# Editing a nanobody against bacterial glutathione peroxidase

Our target is a bacterial glutathione peroxidase, with this sequence: MNEASKTMSDQFPDRLSVNPSSPYYNEEILARDVGIRFKGVEKTNVEEYCISEGWVRVTAGNAKDRFGNPLTIKVHGPVEPYFRDKAAS

We start from this nanobody, numbered sequentially along the chain: EVQLVESGGRLVRTGGSLRLSCAASGDISSLGYVGWFRQAPGKEREVVAEIDGGDGSTWHADFVKGRFTISRDNAKNTVYLQMNSLKPEDTAVYYCAADDDEESPNFNFHWGQGTQVTVSS

Every structure and change in binding that follows is a computational prediction, not an experimental observation.

## G32E

Relative to the starting nanobody, our first incumbent, G32E leaves the predicted association with the target about the same. Gly32, in CDR1, only grazes the target's Lys39, whereas glutamate reaches the target's Lys43 and forms a salt bridge. Why no benefit? Perhaps the attraction merely repays the cost of ordering a flexible side chain and displacing its water. We keep the glycine.

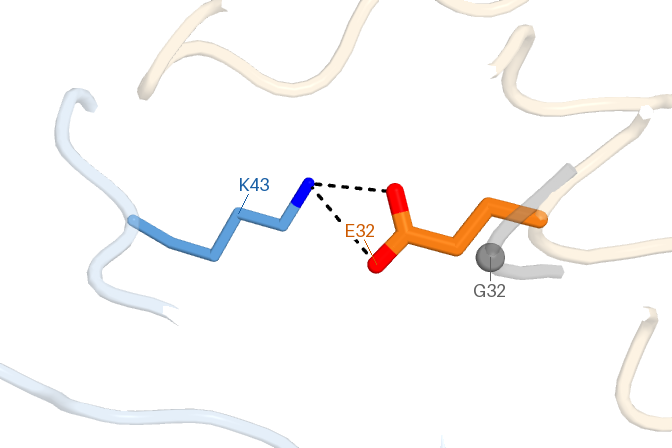
G32E beside the target's Lys43, with the old residue in gray, the new one in orange and the target in blue. In every panel, a dashed line is a polar contact in that particular model; the discussion ignores those that don't recur across predictions.

## Y33E

Next door in CDR1 we try Y33E, and the predicted verdict is beneficial. Tyr33 rests against the target's Val75. Glutamate preserves that contact and adds a salt bridge to the target's Lys39, while the binder's Phe107 gains a backbone hydrogen bond to the target's Asn45. Glutamate plausibly suits both neighbours, offering carbon atoms to the valine and a charge to the lysine. This design becomes the incumbent.

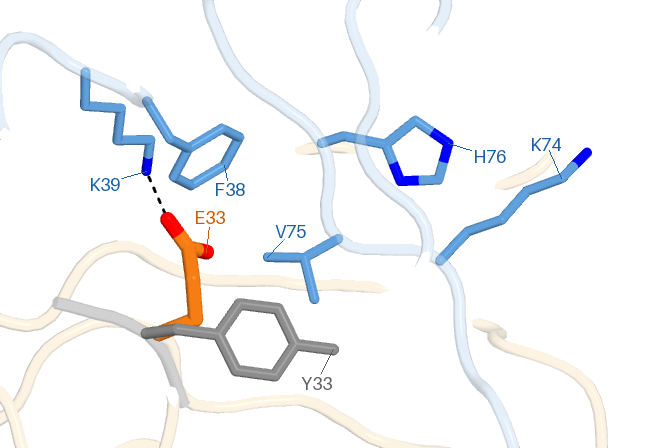
Y33E among the target's Phe38, Lys39, Val75 and His76.

## F107W

Now to CDR3, where predicted binding strength for F107W seems lower than for the incumbent. Phe107 nestles against the target's Phe38, Lys43, Val56 and Val58. Tryptophan keeps those partners, reaches Val75 too, and trades the hydrogen bond with Asn45 for one to the backbone of Thr44. So touching more of the target need not help; the larger ring may fit this patch awkwardly. Phe107 stays.

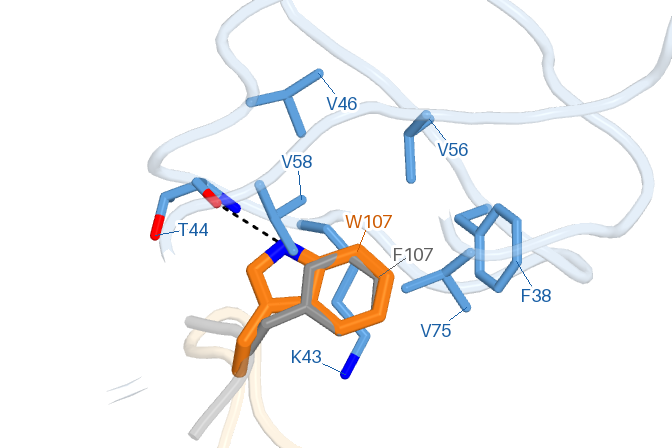
F107W with the target's Phe38, Lys43, Thr44, Val56, Val58 and Val75.

## F107L

As a result of F107L, predicted affinity toward the target is lost. Leucine is hydrophobic too, but this design cannot be placed reliably on the target, so we have no new contacts to read. A shorter, branched side chain may fail to cover the target's Phe38, Val56 and Val58 as the flat ring does. The incumbent stands.

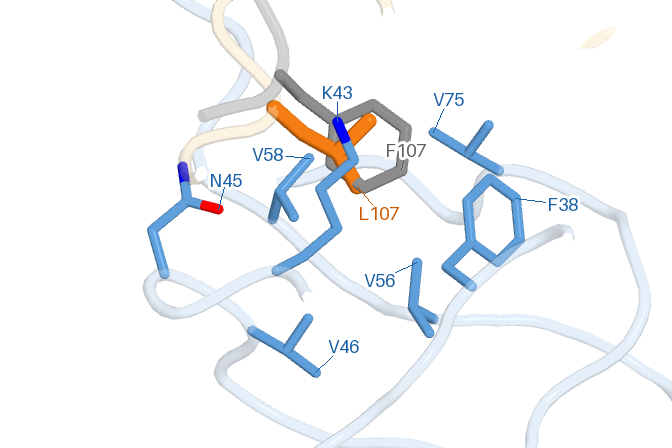
F107L near the target's Phe38, Lys43, Val56 and Val58.

## D52Y

The D52Y design, set against the incumbent, is predicted to be a far weaker binder. Asp52, in CDR2, forms a salt bridge with the target's Lys39, the same lysine that the binder's Glu33 engages. With tyrosine, no trustworthy arrangement of the complex emerges. Removing the charge, adding a bulky ring, or both could be responsible. We retain the aspartate.

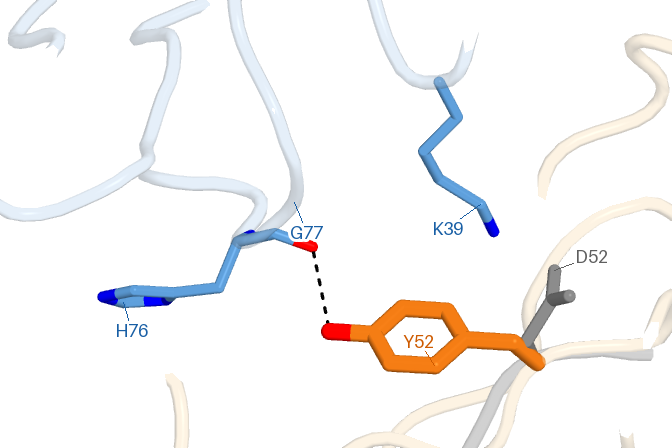
D52Y alongside the target's Lys39, His76 and Gly77.

## E50Q

Predicted binding with E50Q improves. Glu50, also in CDR2, lies against the target's Val75 and His76, hydrogen bonding to the histidine's backbone and side chain. Glutamine keeps the packing and the backbone bond but gives up the side-chain bond. Elsewhere, a close approach of like charges, the binder's Glu44 and the target's Asp65, disappears.

One reading is that a neutral amide costs less to withdraw from water than a carboxylate, while still satisfying the target's backbone. The incumbent now carries Y33E and E50Q.

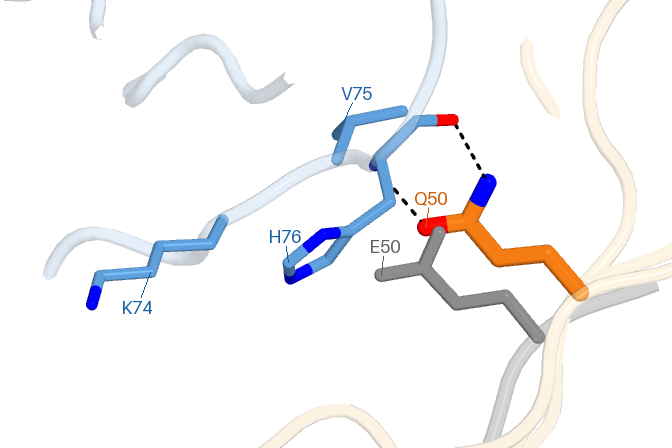
E50Q beside the target's Lys74, Val75 and His76.

## W59H

Relative to the incumbent, W59H weakens the modelled association. Trp59, in CDR2, leans on the target's His76, and histidine does likewise, although the binder's Phe107 loses its backbone hydrogen bond to the target's Asn45. The local partner is unchanged, but a smaller, more polar ring probably offers it less packing surface. We stay with tryptophan.

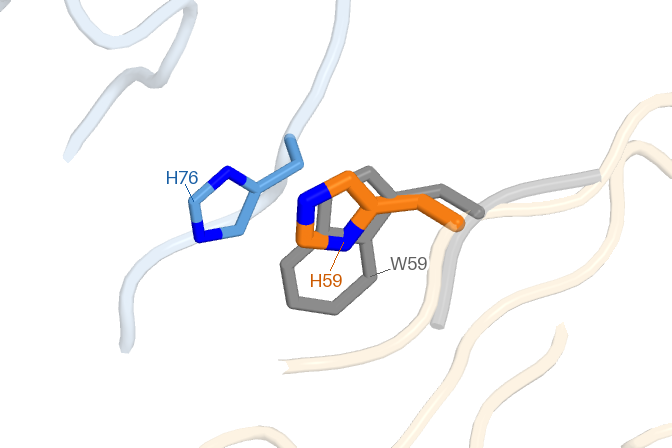
W59H next to the target's His76.

## F107E

Back in CDR3 we try F107E, and the computed verdict is strongly detrimental. In the incumbent, Phe107 contacts the target's Phe38, Lys43, Val46, Val56 and Val58. The glutamate design has no dependable placement. You might expect the lysine to welcome an acid, but the patch is mostly nonpolar, and burying a charge there is likely expensive. We drop the edit.

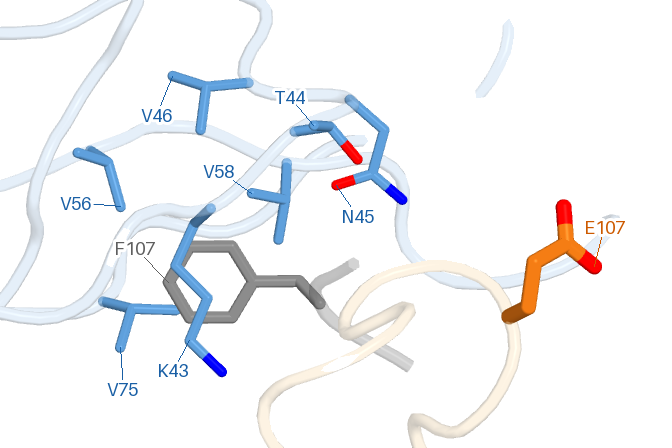
F107E laid onto the incumbent's pose, with the target's Lys43, Val46, Val56 and Val58.

## Q50V

Predicted binding strength for Q50V seems far lower than for the incumbent. Gln50 sits against the target's Val75 and His76 and hydrogen bonds to the latter's backbone. How the valine design would sit is uncertain, but its short, nonpolar side chain cannot make that bond. Glutamate and glutamine both can, which suggests that reach and a polar tip matter here. Gln50 remains.

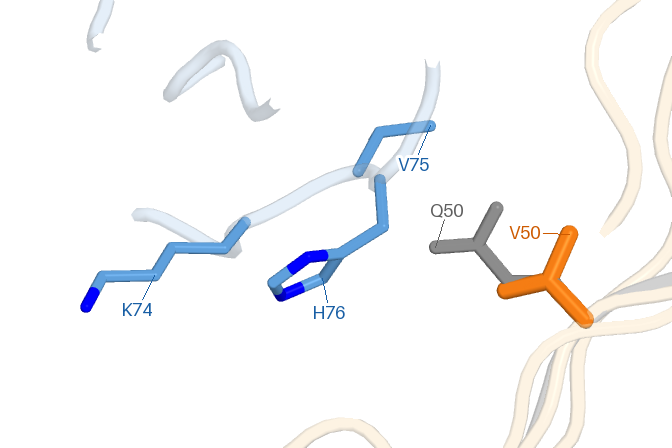
Q50V superimposed on the incumbent's pose, beside the target's Lys74, Val75 and His76.

## W59Q

As a result of W59Q, a great deal of predicted affinity is lost. The binder gives up the ring that rests on the target's His76, and no reliable bound structure is found. Tryptophan thus leads, histidine falls behind, and glutamine falls much further, an order consistent with a need for a broad aromatic face. We keep Trp59.

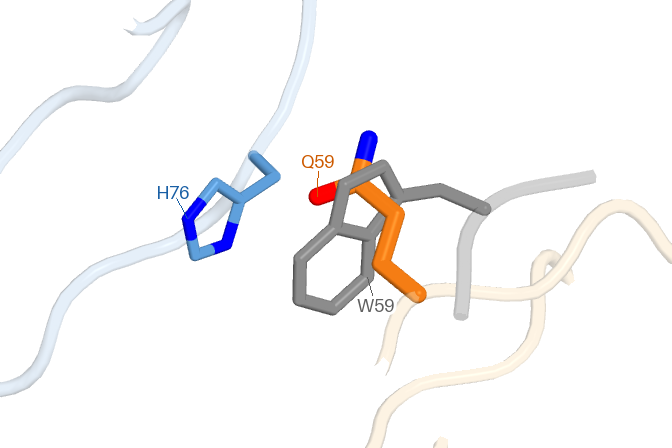
W59Q shown with the target's His76.

## F107H

The F107H design, set against the incumbent, is a much weaker binder in the prediction. Phenylalanine covers the target's Phe38 and the nearby valines; with histidine, the complex is too uncertain to describe. A ring alone is apparently insufficient, perhaps because histidine's nitrogens need hydrogen-bond partners that these nonpolar side chains cannot supply. The incumbent is unchanged.

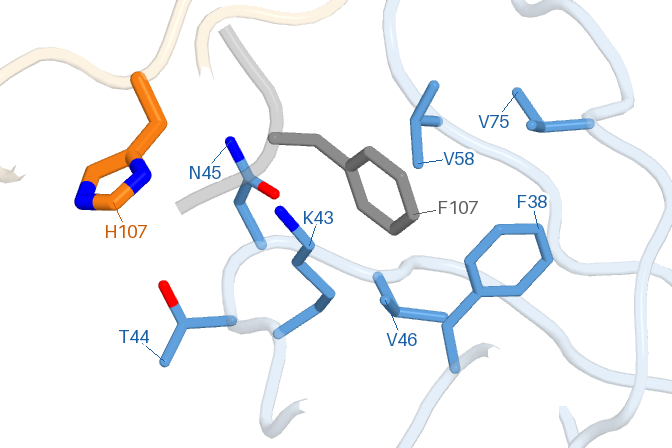
F107H laid onto the incumbent's pose, with the target's Phe38, Lys43, Val46 and Val58.

## P105E

Predicted binding with P105E holds. Pro105, in CDR3, uses its backbone to hydrogen bond with the target's Thr44, and glutamate does the same. It also brings a negative charge close to the target's Glu42, with no evident net penalty. Because these bonds come from the main chain, the side chain may be fairly free to vary. Without a gain, we leave proline in place.

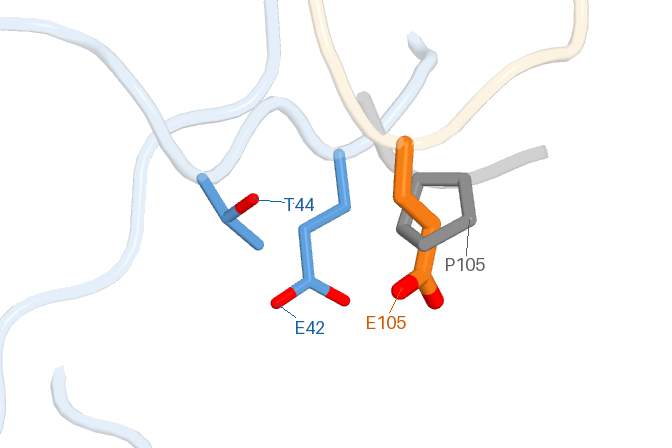
P105E near the target's Glu42 and Thr44.

## D99Y

Relative to the incumbent, D99Y does not appreciably alter the computed association. Asp99, in CDR3, forms a salt bridge with the target's Lys43; tyrosine instead lies against the target's Val75. The binder's Glu33 loses touch with that valine, while its framework residues Phe37, Gly42 and Arg45 gain contacts with the target's Val75, Arg66 and Ile73, respectively. These gains and losses may simply cancel, and we keep Asp99.

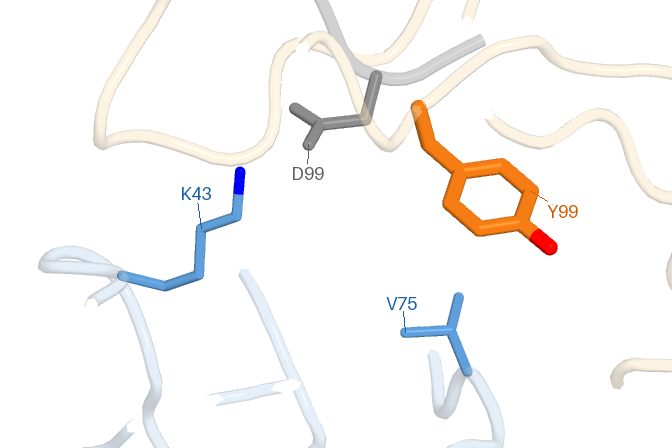
D99Y with the target's Lys43 and Val75.

## F107M

For F107M, the predicted verdict is inconsequential. Methionine retains phenylalanine's contacts with the target's Phe38, Lys43, Val56 and Val58, along with the backbone hydrogen bond to Asn45, and exchanges Val46 for Val75. The binder's Asp99 loses its salt bridge.

So aromaticity seems dispensable here. A flexible, unbranched hydrophobic chain may follow this surface in a way that leucine and tryptophan cannot. The incumbent keeps Phe107.

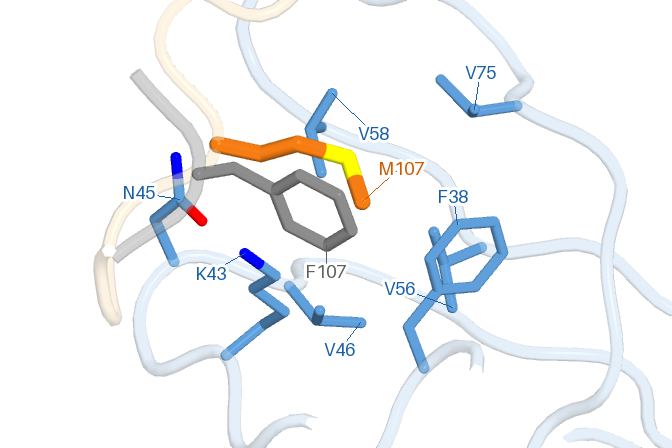
F107M among the target's Phe38, Lys43, Val46, Val56, Val58 and Val75.

## N106V

Predicted binding strength for N106V seems higher than for the incumbent. Asn106, in CDR3, hydrogen bonds to the target's Thr44. Valine gives that up and settles against the target's Asn45. The old bond may be worth little when water can replace it, and a side chain branched close to the backbone may also steady the loop. N106V joins Y33E and E50Q in the incumbent.

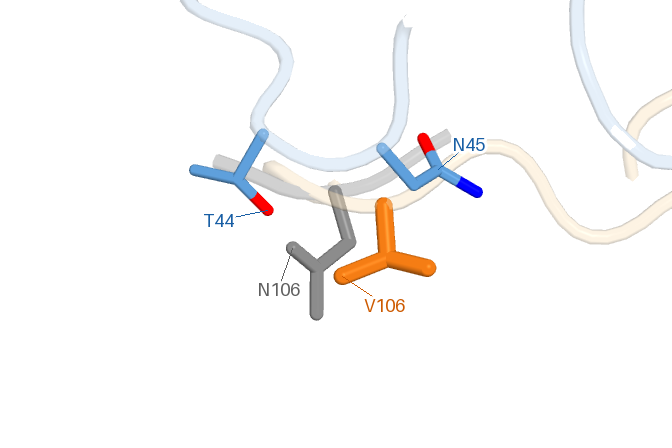
N106V beside the target's Thr44 and Asn45.

## E102R and F109R

As a result of E102R and F109R together, both in CDR3, predicted affinity is lost. Position 102 keeps its backbone hydrogen bond to the target's Lys43. Phe109 covers the target's Val58, Ile73 and Val75, whereas arginine touches Ala60 and Ile73. Meanwhile, the binder's Gln50 loses contact with Val75, and its Phe107 picks up packing against that valine and the target's Asn45.

Putting a charge on a hydrophobic surface is a plausible cause, but neither edit is tried alone, so we cannot assign the loss. Neither is carried forward.

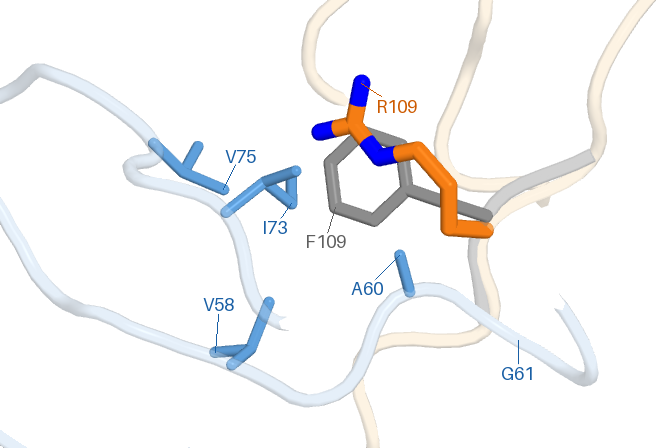
F109R with the target's Val58, Ala60, Ile73 and Val75.

## P105D

The P105D design, set against the incumbent, is predicted to be a roughly equivalent binder. Aspartate makes the same backbone hydrogen bonds to the target's Thr44 as proline does. That echoes the glutamate result and again suggests that the main chain does the work here. The incumbent stays as it is.

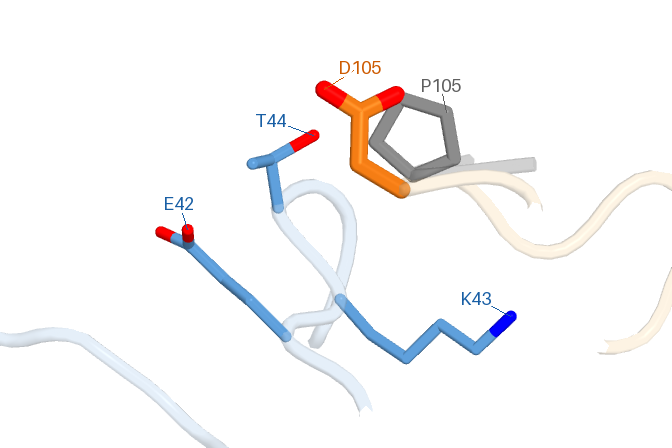
P105D near the target's Glu42, Lys43 and Thr44.

## E102P and P105D

Predicted binding with E102P and P105D together improves. Position 102 still hydrogen bonds through its backbone to the target's Lys43, and position 105 to Thr44, so the contacts do not explain the gain.

Since P105D alone makes little difference, the comparison points to E102P, either by itself or in cooperation with Asp105. Proline restricts the backbone and might hold CDR3 nearer its bound shape. We carry both edits forward.

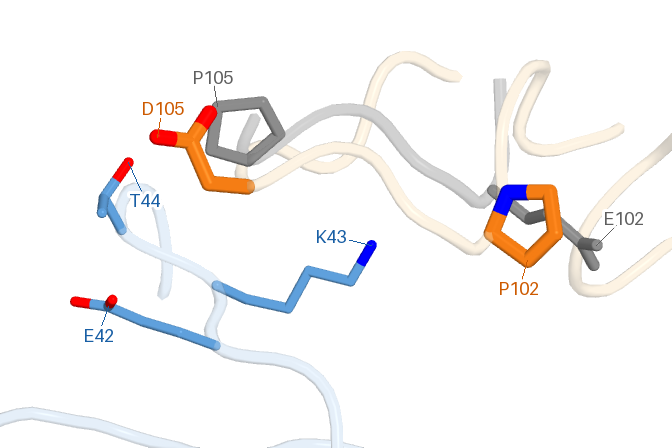
E102P and P105D alongside the target's Glu42, Lys43 and Thr44.

## Y33E, E50Q, E102P, P105D and N106V together

These edits make up the best design overall, which is predicted to bind far better than the start and has a confidently modelled interface.

Here is its sequence: EVQLVESGGRLVRTGGSLRLSCAASGDISSLGEVGWFRQAPGKEREVVAQIDGGDGSTWHADFVKGRFTISRDNAKNTVYLQMNSLKPEDTAVYYCAADDDPESDVFNFHWGQGTQVTVSS

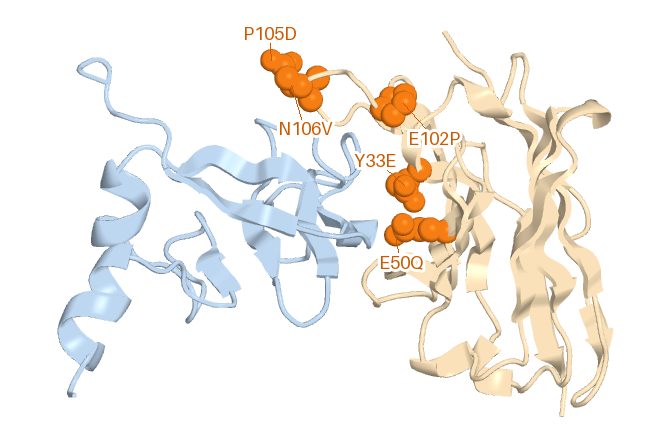
The whole final complex, with the target in pale blue, the binder in pale orange and the side chains that differ from the start as orange spheres.

So what does this target want from a binder? The predictions favor well-fitted hydrophobic side chains over its strands. The binder's position 107, facing the target's Phe38, Val56 and Val58, does best with phenylalanine or methionine. The binder's Phe109, Phe37 and Trp111 extend that cover around the target's Ile73, though none is tested on its own.

Around the target's Lys39, the predictions favor acids on the binder, Glu33 and Asp52. Beside the target's His76, they favor a long, neutral hydrogen-bonding side chain at binder position 50, glutamine, and the broad ring of tryptophan at 59.

Along the target's loop from Lys43 to Asn45, CDR3 makes its hydrogen bonds through the backbone. Here the predictions favor valine at binder position 106 and proline at 102, at least alongside Asp105, while 105 itself accepts proline or either acid. Salt bridges to the target's Lys43 come and go with little apparent effect.

Finally, the predictions advise against tryptophan or leucine at binder position 107, and especially against glutamate or histidine there. They also disfavor tyrosine at 52, valine at 50, smaller polar replacements for Trp59, and paired arginines at 102 and 109.